The starting design is an antibody Fv that sits against a metalloregulator ArsR/SmtB family transcription factor from a Patescibacteria bacterium. All structures and outcomes here are predicted by a model, and none has been measured.

The target sequence is: MNRGRILELQCKALGNAKRLNILIHLKDGSMESVSEIAQIISLRIKPTSKHLQKLEAAYLLERRKRGLHVYYHLPLKRPAVLKAVLKTLN

The starting design is: VH: QVQLVQSGAEVKKPGASVKVSCKASGYTLADYWMHWVRQAPGQGLEWIGEFLASLGLINYNEKFKSKATMTVDTSTNTAYMELSSLRSEDTAVYYCASDEDVDDTSGIAYWGQGTLVTVSS VL: DIQMTQSPSSLSASVGDRVTITCSASSSVSSSYWYQQKPGKAPKLLIYDTSTLQSGVPSRFSGSGSGTDYTFTISSLQPEDIATYYCQQDLKDPVTFGQGTKVEIK

Backbone model:
Amino acid sequence: MNRGRILELQCKALGNAKRLNILIHLKDGSMESVSEIAQIISLRIKPTSKHLQKLEAAYLLERRKRGLHVYYHLPLKRPAVLKAVLKTLN
Amino acid sequence: QVQLVQSGAEVKKPGASVKVSCKASGYTLADYWMHWVRQAPGQGLEWIGEFLASLGLINYNEKFKSKATMTVDTSTNTAYMELSSLRSEDTAVYYCASDEDVDDTSGIAYWGQGTLVTVSS
Amino acid sequence: DIQMTQSPSSLSASVGDRVTITCSASSSVSSSYWYQQKPGKAPKLLIYDTSTLQSGVPSRFSGSGSGTDYTFTISSLQPEDIATYYCQQDLKDPVTFGQGTKVEIK
């Protein structure tokens, strides 16, 4: 997949207020479950999991399995567009 | 073709249990949200719960948390719902249903044919 | 629980008429979903995300709204549209449906 296609996916994924809120809450290095993120963005677990999958598919989140639980966090090496968005949002 | 086929009608006495099956074909059930919805005769739709087997996510309507147990057998691509301590007010058609894809904008697009559970006193 | 209240609970209209059903939520929701159910059949998704038609659904069906107030419209009622229609919210647990609106032909 070329850089243009990757950036297109990232821009589409960033074009949603709930997804931006997820990224802001995780910017300090937090690792959180789907249920915890659902509470943060005030959505049910199903729509929350769908937002997380969109961000992961755009390389803006990574999942980690710890035991029987799945957690999400920002990539250790953050894409430039993600850094710029987080800087703009405080 | 995506298809959800449910087990046949059941007649039970109060206090008994019933297990309804929902076999999926045309897609991998574990990768999509599955729902259970009931409809009492002449009444509207009532949501029981949802699950996504691939992530181990299960979410019950609190009203049904002690009544219904949702499980899945990924090897047979079949979802199950067990209803316990049946009462006459549990008489309803029970549907399994599934989202079309993982997009947050999709609705519940695929529905089983329904399973009538009759609880006679 | 978010209560979804449909109005009217039933209606009777002629072929070709415009039919409007409203759905009022007890608190703000982000979108609505609309289902058609014919007797003895499972519900069929018509509209998702407030205004988007499900694939294969005729364009005479439409949806709109925001906040607590949502509207479903059949622009020109056809004989095959005799059914009960349900709205749904998917913002807060539990998922809830409206009580249904029965549409009949005069």

Binder residues carry H: for the heavy chain or L: for the light chain, and unprefixed residues belong to the target. Numbering runs sequentially along each chain.

The three heavy-chain loops and CDR-L3 meet a largely helical, positively charged patch. H:Glu50, L:Asp90 and L:Asp93 form salt bridges with Arg44, while H:Asp99 pairs with Lys46 and Lys50. H:Trp33, H:Leu57 and H:Asn59 gather around Ile45. This design is our first reference, and each trial modifies the reference of the moment and is compared with it.

Is L:p.Lys92Asn an upgrade? No, it is a predicted downgrade. The CDR-L3 lysine only grazes Arg44, and the asparagine variant cannot be placed reliably on the target, so the contacts leave this loss unexplained.

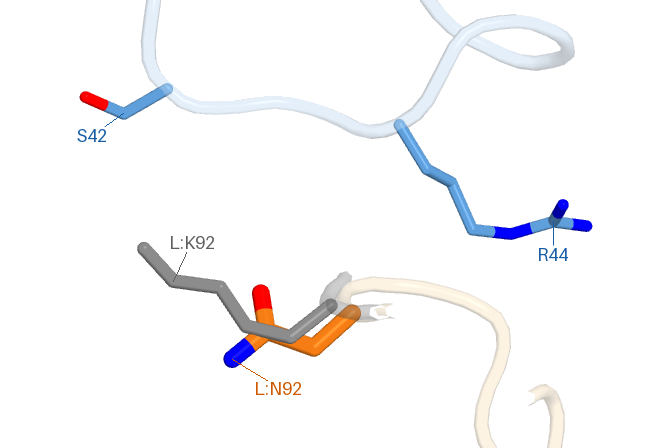
L:p.Lys92Asn is shown near Ser42 and Arg44, with the old side chain gray, the new one orange and target residues blue. In every panel, a dashed line is a polar contact in that particular model; the text goes by what most predictions agree on, which may be fewer bonds.

If the L:p.Asp90Leu variant were made, would it lose grip on the target? Yes, its grip is expected to loosen. In CDR-L3, L:Asp90 forms salt bridges with Arg44 and Lys46, plus a backbone hydrogen bond with Arg44. The variant has no dependable pose, but leucine cannot pair with either charge, which probably explains the loss.

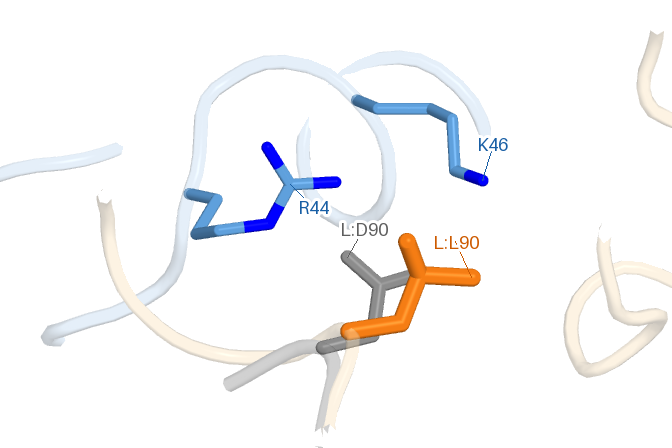
L:p.Asp90Leu is overlaid on the earlier pose beside Arg44 and Lys46.

Could you say whether after H:p.Asp104Glu the binder attaches better than before? Yes, it is predicted to attach better. The CDR-H3 aspartate rests against His51 and hydrogen bonds to it. Glutamate keeps the packing and trades that bond for salt bridges with Arg19 and Lys54, apparently because its extra methylene brings the charge within reach. This variant becomes the reference.

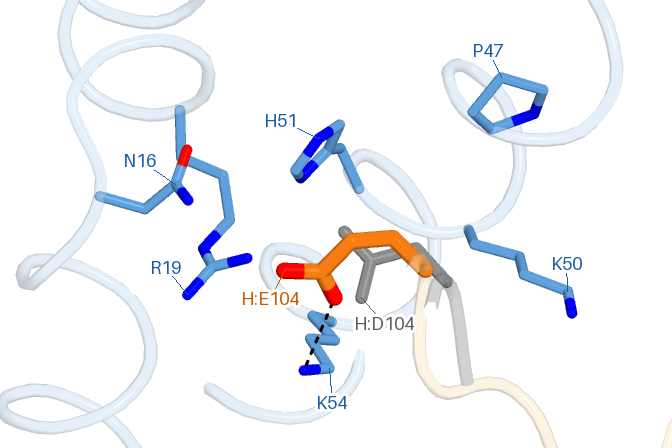
H:p.Asp104Glu is shown among target residues including Arg19, His51 and Lys54.

Should H:p.Trp33Glu be avoided? Yes, predicted binding drops sharply. The CDR-H1 tryptophan lies against Ile45 and Lys46 and hydrogen bonds to Ser49, whereas the glutamate variant has no trustworthy placement. Even beside a lysine, a negative charge seems a poor exchange for that broad ring.

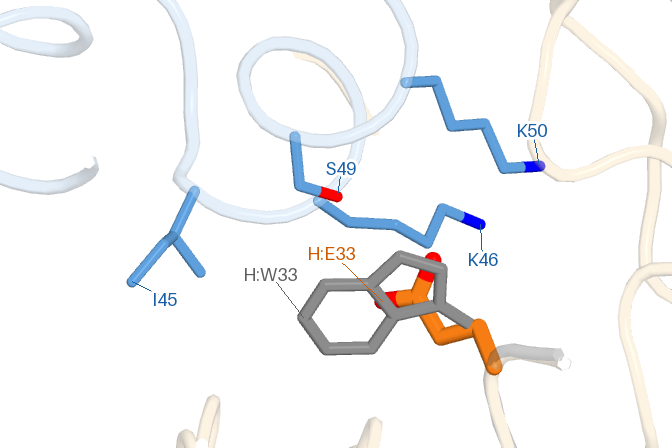
H:p.Trp33Glu is overlaid on the earlier pose with Ile45, Lys46, Ser49 and Lys50.

Is H:p.Val102Gln/H:p.Ser106Gln an upgrade? No, the prediction is more of a sidegrade, and the reference stays. In CDR-H3, H:Gln102 skims Lys50 and Gln53 just as valine does. H:Gln106 gives up the serine's hydrogen bond to Lys50 for faint contact with Lys46 and Lys50, and the bond from H:Trp33 to Ser49 also disappears. Neither bond appears indispensable in this setting.

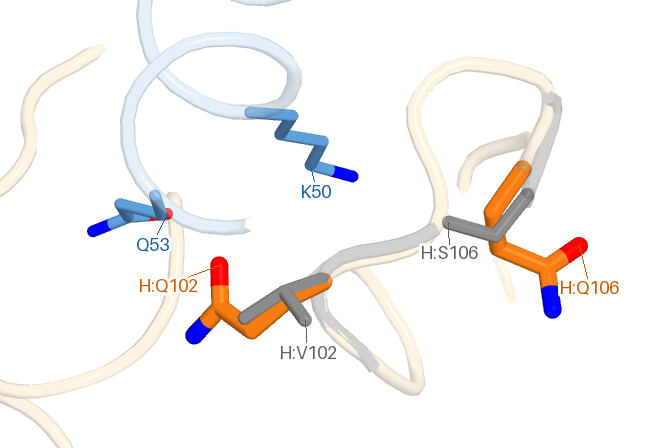
H:p.Val102Gln/H:p.Ser106Gln is shown with Lys50 and Gln53.

If the H:p.Asp31Asn variant were made, would it lose grip? No, its computed grip stays about the same. Neither residue at this CDR-H1 position makes lasting contact with the target, which may be why removing the charge matters so little. The reference keeps its aspartate.

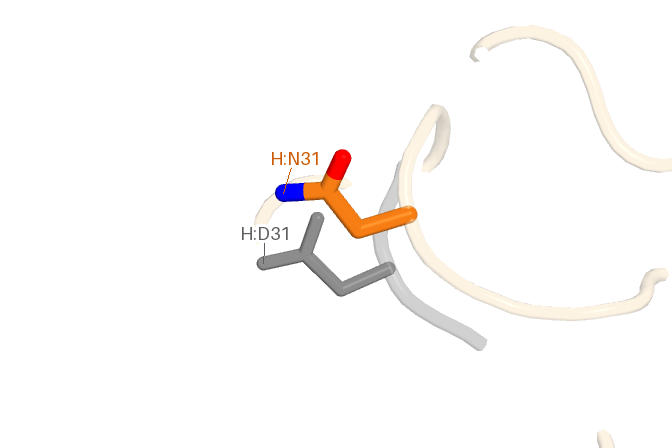
H:p.Asp31Asn is shown with no target residue near enough to draw.

Can you tell whether the binder attaches better after L:p.Asp90Phe? No, it attaches far less well in the model. Phenylalanine cannot reproduce the aspartate's salt bridges to Arg44 and Lys46, and no reliable pose emerges. Together with the leucine trial, this suggests that the site favors a small acidic group over hydrophobic bulk.

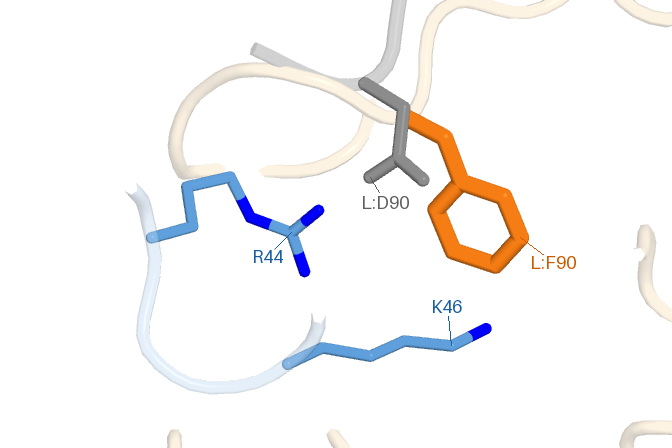
L:p.Asp90Phe is shown beside Arg44 and Lys46.

Should H:p.Leu55Tyr be avoided? Yes, modelled binding drops. The CDR-H2 leucine lightly brushes Gln53, Arg63, Val70 and Tyr72. Tyrosine settles against Arg63 and Val70 and hydrogen bonds to Arg63, while H:Trp33 loses its bond to Ser49. That bond also vanishes in the neutral double-glutamine trial, so it is an incomplete explanation. Added contacts need not make a better design.

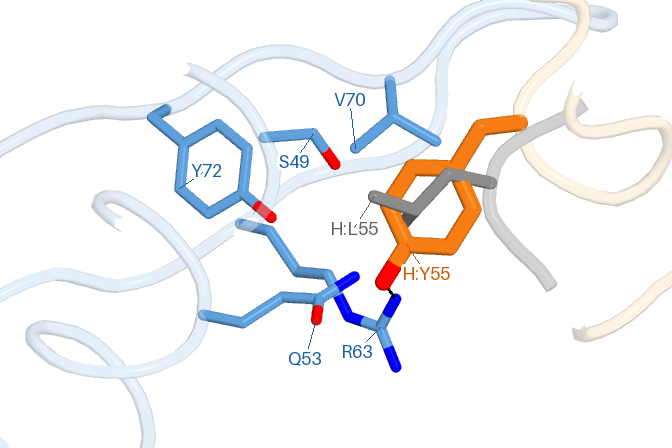
H:p.Leu55Tyr is shown with Ser49, Gln53, Arg63, Val70 and Tyr72.

Is H:p.Trp33Phe/H:p.Asp99His an upgrade? No, it is a large predicted downgrade. Phenylalanine offers Ile45 and Lys46 a smaller ring and has no hydrogen-bond donor for Ser49. In CDR-H3, histidine removes the negative charge that pairs with Lys46 and Lys50. Either change could hurt, but with both made together and the pose uncertain, their effects cannot be separated.

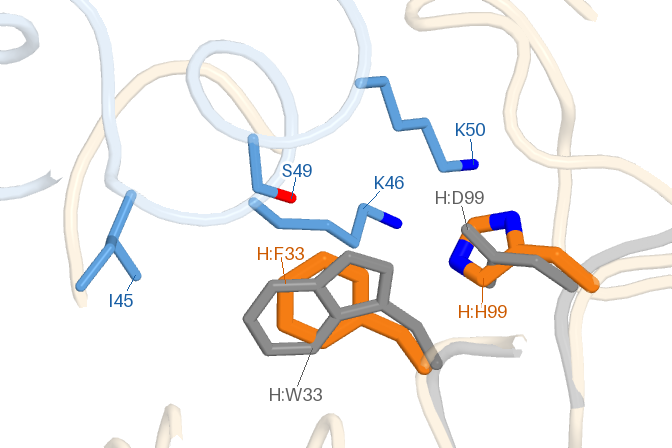
H:p.Trp33Phe/H:p.Asp99His is overlaid on the earlier pose with Ile45, Lys46, Ser49 and Lys50.

If the H:p.Val102Ile/L:p.Leu91Gly variant were made, would it lose grip? No, its grip is predicted to tighten, and both substitutions enter the reference. H:Ile102 makes no steady contact where valine skims Lys50 and Gln53. In CDR-L3, L:Leu91 by now only brushes Leu43 and Arg44, and glycine retains a light touch on Arg44. Glycine might let the loop relax, but the contacts neither explain the gain nor assign it to one substitution.

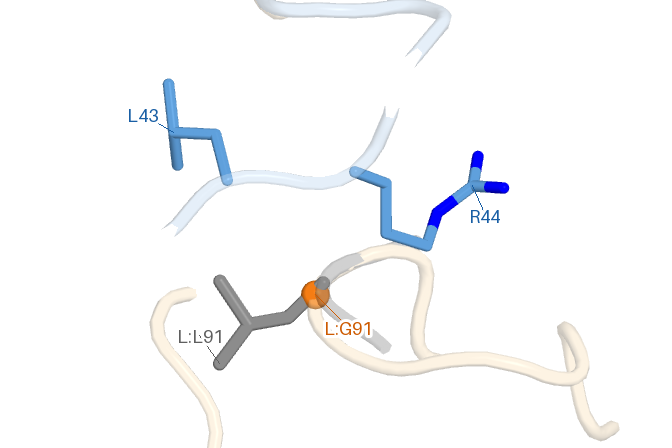
L:p.Leu91Gly is shown beside Leu43 and Arg44.

Would you say that after H:p.Leu57Val/H:p.Glu100Gly the binder attaches better? No, it is expected to attach much less well. In CDR-H2, H:Leu57 spans Val34 and Ile45, but the shorter valine reaches only Ile45. In CDR-H3, glycine loses the glutamate's slight contact with Lys50, and the H:Trp33 bond to Ser49 goes too. Reduced packing, lost charge or a floppier loop could each contribute.

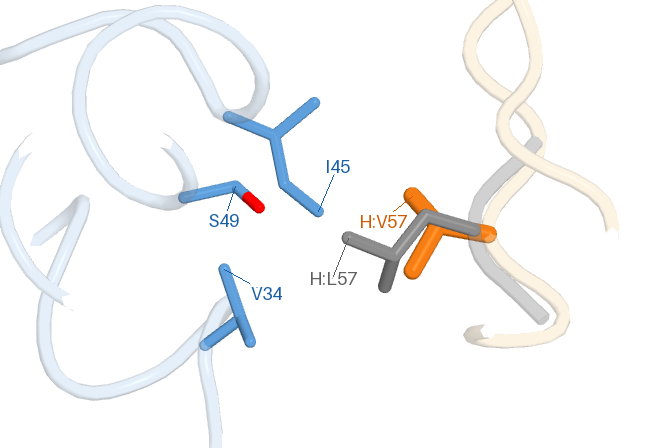
H:p.Leu57Val is shown with Val34, Ile45 and Ser49.

Should H:p.Asn59Phe/H:p.Glu104Ser be avoided? Yes, computed binding falls steeply. Phenylalanine puts a bulky ring where the CDR-H2 asparagine fits against Ile45, and serine cannot maintain the glutamate's salt bridges with Arg19 and Lys54. Crowding and lost charge pairing are both plausible causes, though there is no dependable pose in which to check them.

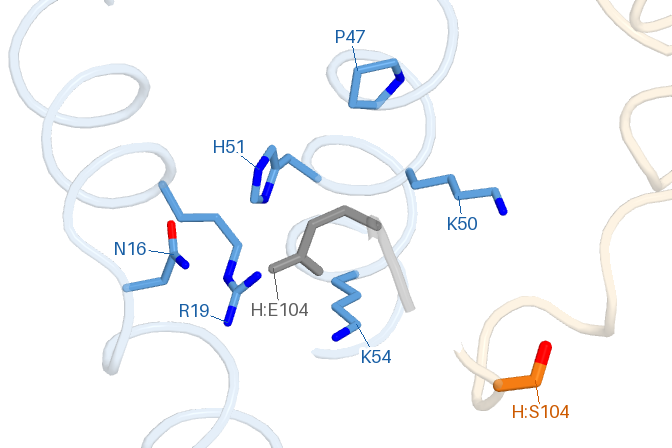
H:p.Glu104Ser is overlaid on the earlier pose near target residues including Arg19, His51 and Lys54.

Is H:p.Leu52Trp an upgrade? No, the model makes it a severe downgrade. This CDR-H2 leucine only grazes Ser49 and Gln53, yet the tryptophan variant cannot be confidently positioned. The larger ring may simply not fit, since light contact does not guarantee spare room.

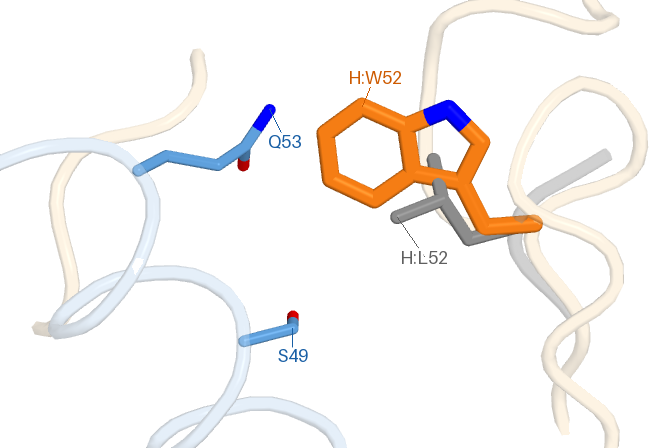
H:p.Leu52Trp is shown beside Ser49 and Gln53.

If the H:p.Ser54Lys variant were made, would it lose grip? No, its modelled grip tightens, and it becomes the reference. The CDR-H2 serine has no lasting target contact, while lysine brings a positive charge close to the likewise positive Arg63. Such charges ordinarily repel, so the contacts do not account for the improvement.

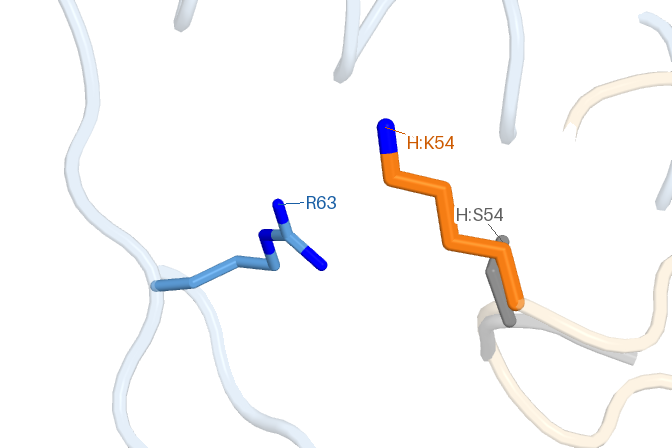
H:p.Ser54Lys is shown near Arg63.

Could you say whether after H:p.His35Glu/H:p.Asp103Gln the binder attaches better than before? Yes, better attachment is predicted, and the reference takes both substitutions. In CDR-H1, histidine leans on Lys46, whereas glutamate forms a salt bridge with it. In CDR-H3, glutamine turns the aspartate's faint contacts into a backbone hydrogen bond with Lys50 and a hydrogen bond to Lys54. Meanwhile, Lys46 loses its packing with H:Asp99 and its salt bridge to L:Asp90. The exchange seems favorable overall, though neither substitution can be credited alone.

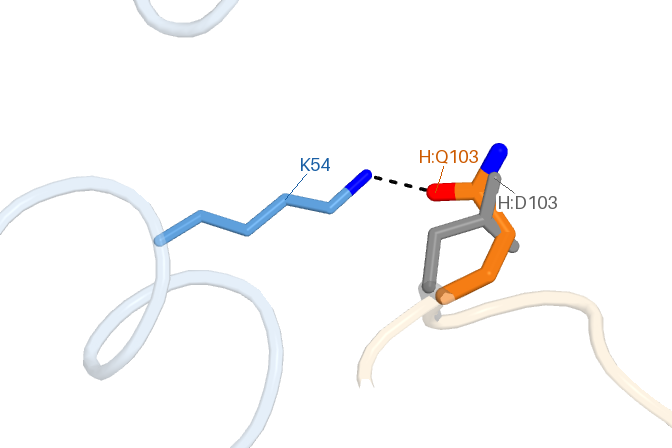
H:p.Asp103Gln is shown beside Lys54.

This reference is the best design overall, carrying H:p.His35Glu/H:p.Ser54Lys/H:p.Val102Ile/H:p.Asp103Gln/H:p.Asp104Glu/L:p.Leu91Gly. It is predicted to bind far better than the start, with moderate confidence in its modelled interface.

Its sequence is: VH: QVQLVQSGAEVKKPGASVKVSCKASGYTLADYWMEWVRQAPGQGLEWIGEFLAKLGLINYNEKFKSKATMTVDTSTNTAYMELSSLRSEDTAVYYCASDEDIQETSGIAYWGQGTLVTVSS VL: DIQMTQSPSSLSASVGDRVTITCSASSSVSSSYWYQQKPGKAPKLLIYDTSTLQSGVPSRFSGSGSGTDYTFTISSLQPEDIATYYCQQDGKDPVTFGQGTKVEIK

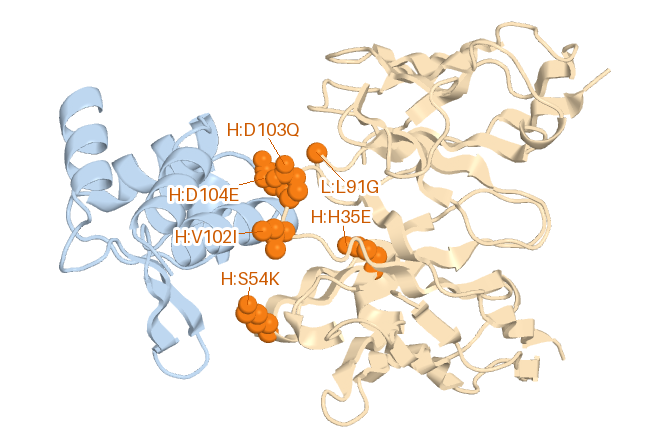
The whole final complex shows the target in pale blue, the binder in pale orange and side chains that differ from the start as orange spheres.

For this target, the predictions favor acidic side chains that reach particular basic partners. H:Glu50, L:Asp90 and L:Asp93 surround Arg44, H:Glu35 meets Lys46, and H:Asp99 bridges Lys46 and Lys50. H:Glu104 has the length to engage Arg19 and Lys54, with neutral H:Gln103 adding hydrogen bonds alongside. The favored design also packs around Ile45, using the broad ring of H:Trp33, the hydrophobic reach of H:Leu57 and the compact H:Asn59. H:Lys54 and the pair H:Ile102 and L:Gly91 are favored without a clear structural reason.

The predictions argue against hydrophobic replacements for L:Asp90, an acid in place of H:Trp33, large aromatics in place of H:Leu52 or H:Leu55, and asparagine in place of L:Lys92. With less certainty, because the evidence comes from paired substitutions, they also discourage shortening H:Leu57, enlarging H:Asn59 or removing the charge from H:Asp99, H:Glu100 or H:Glu104.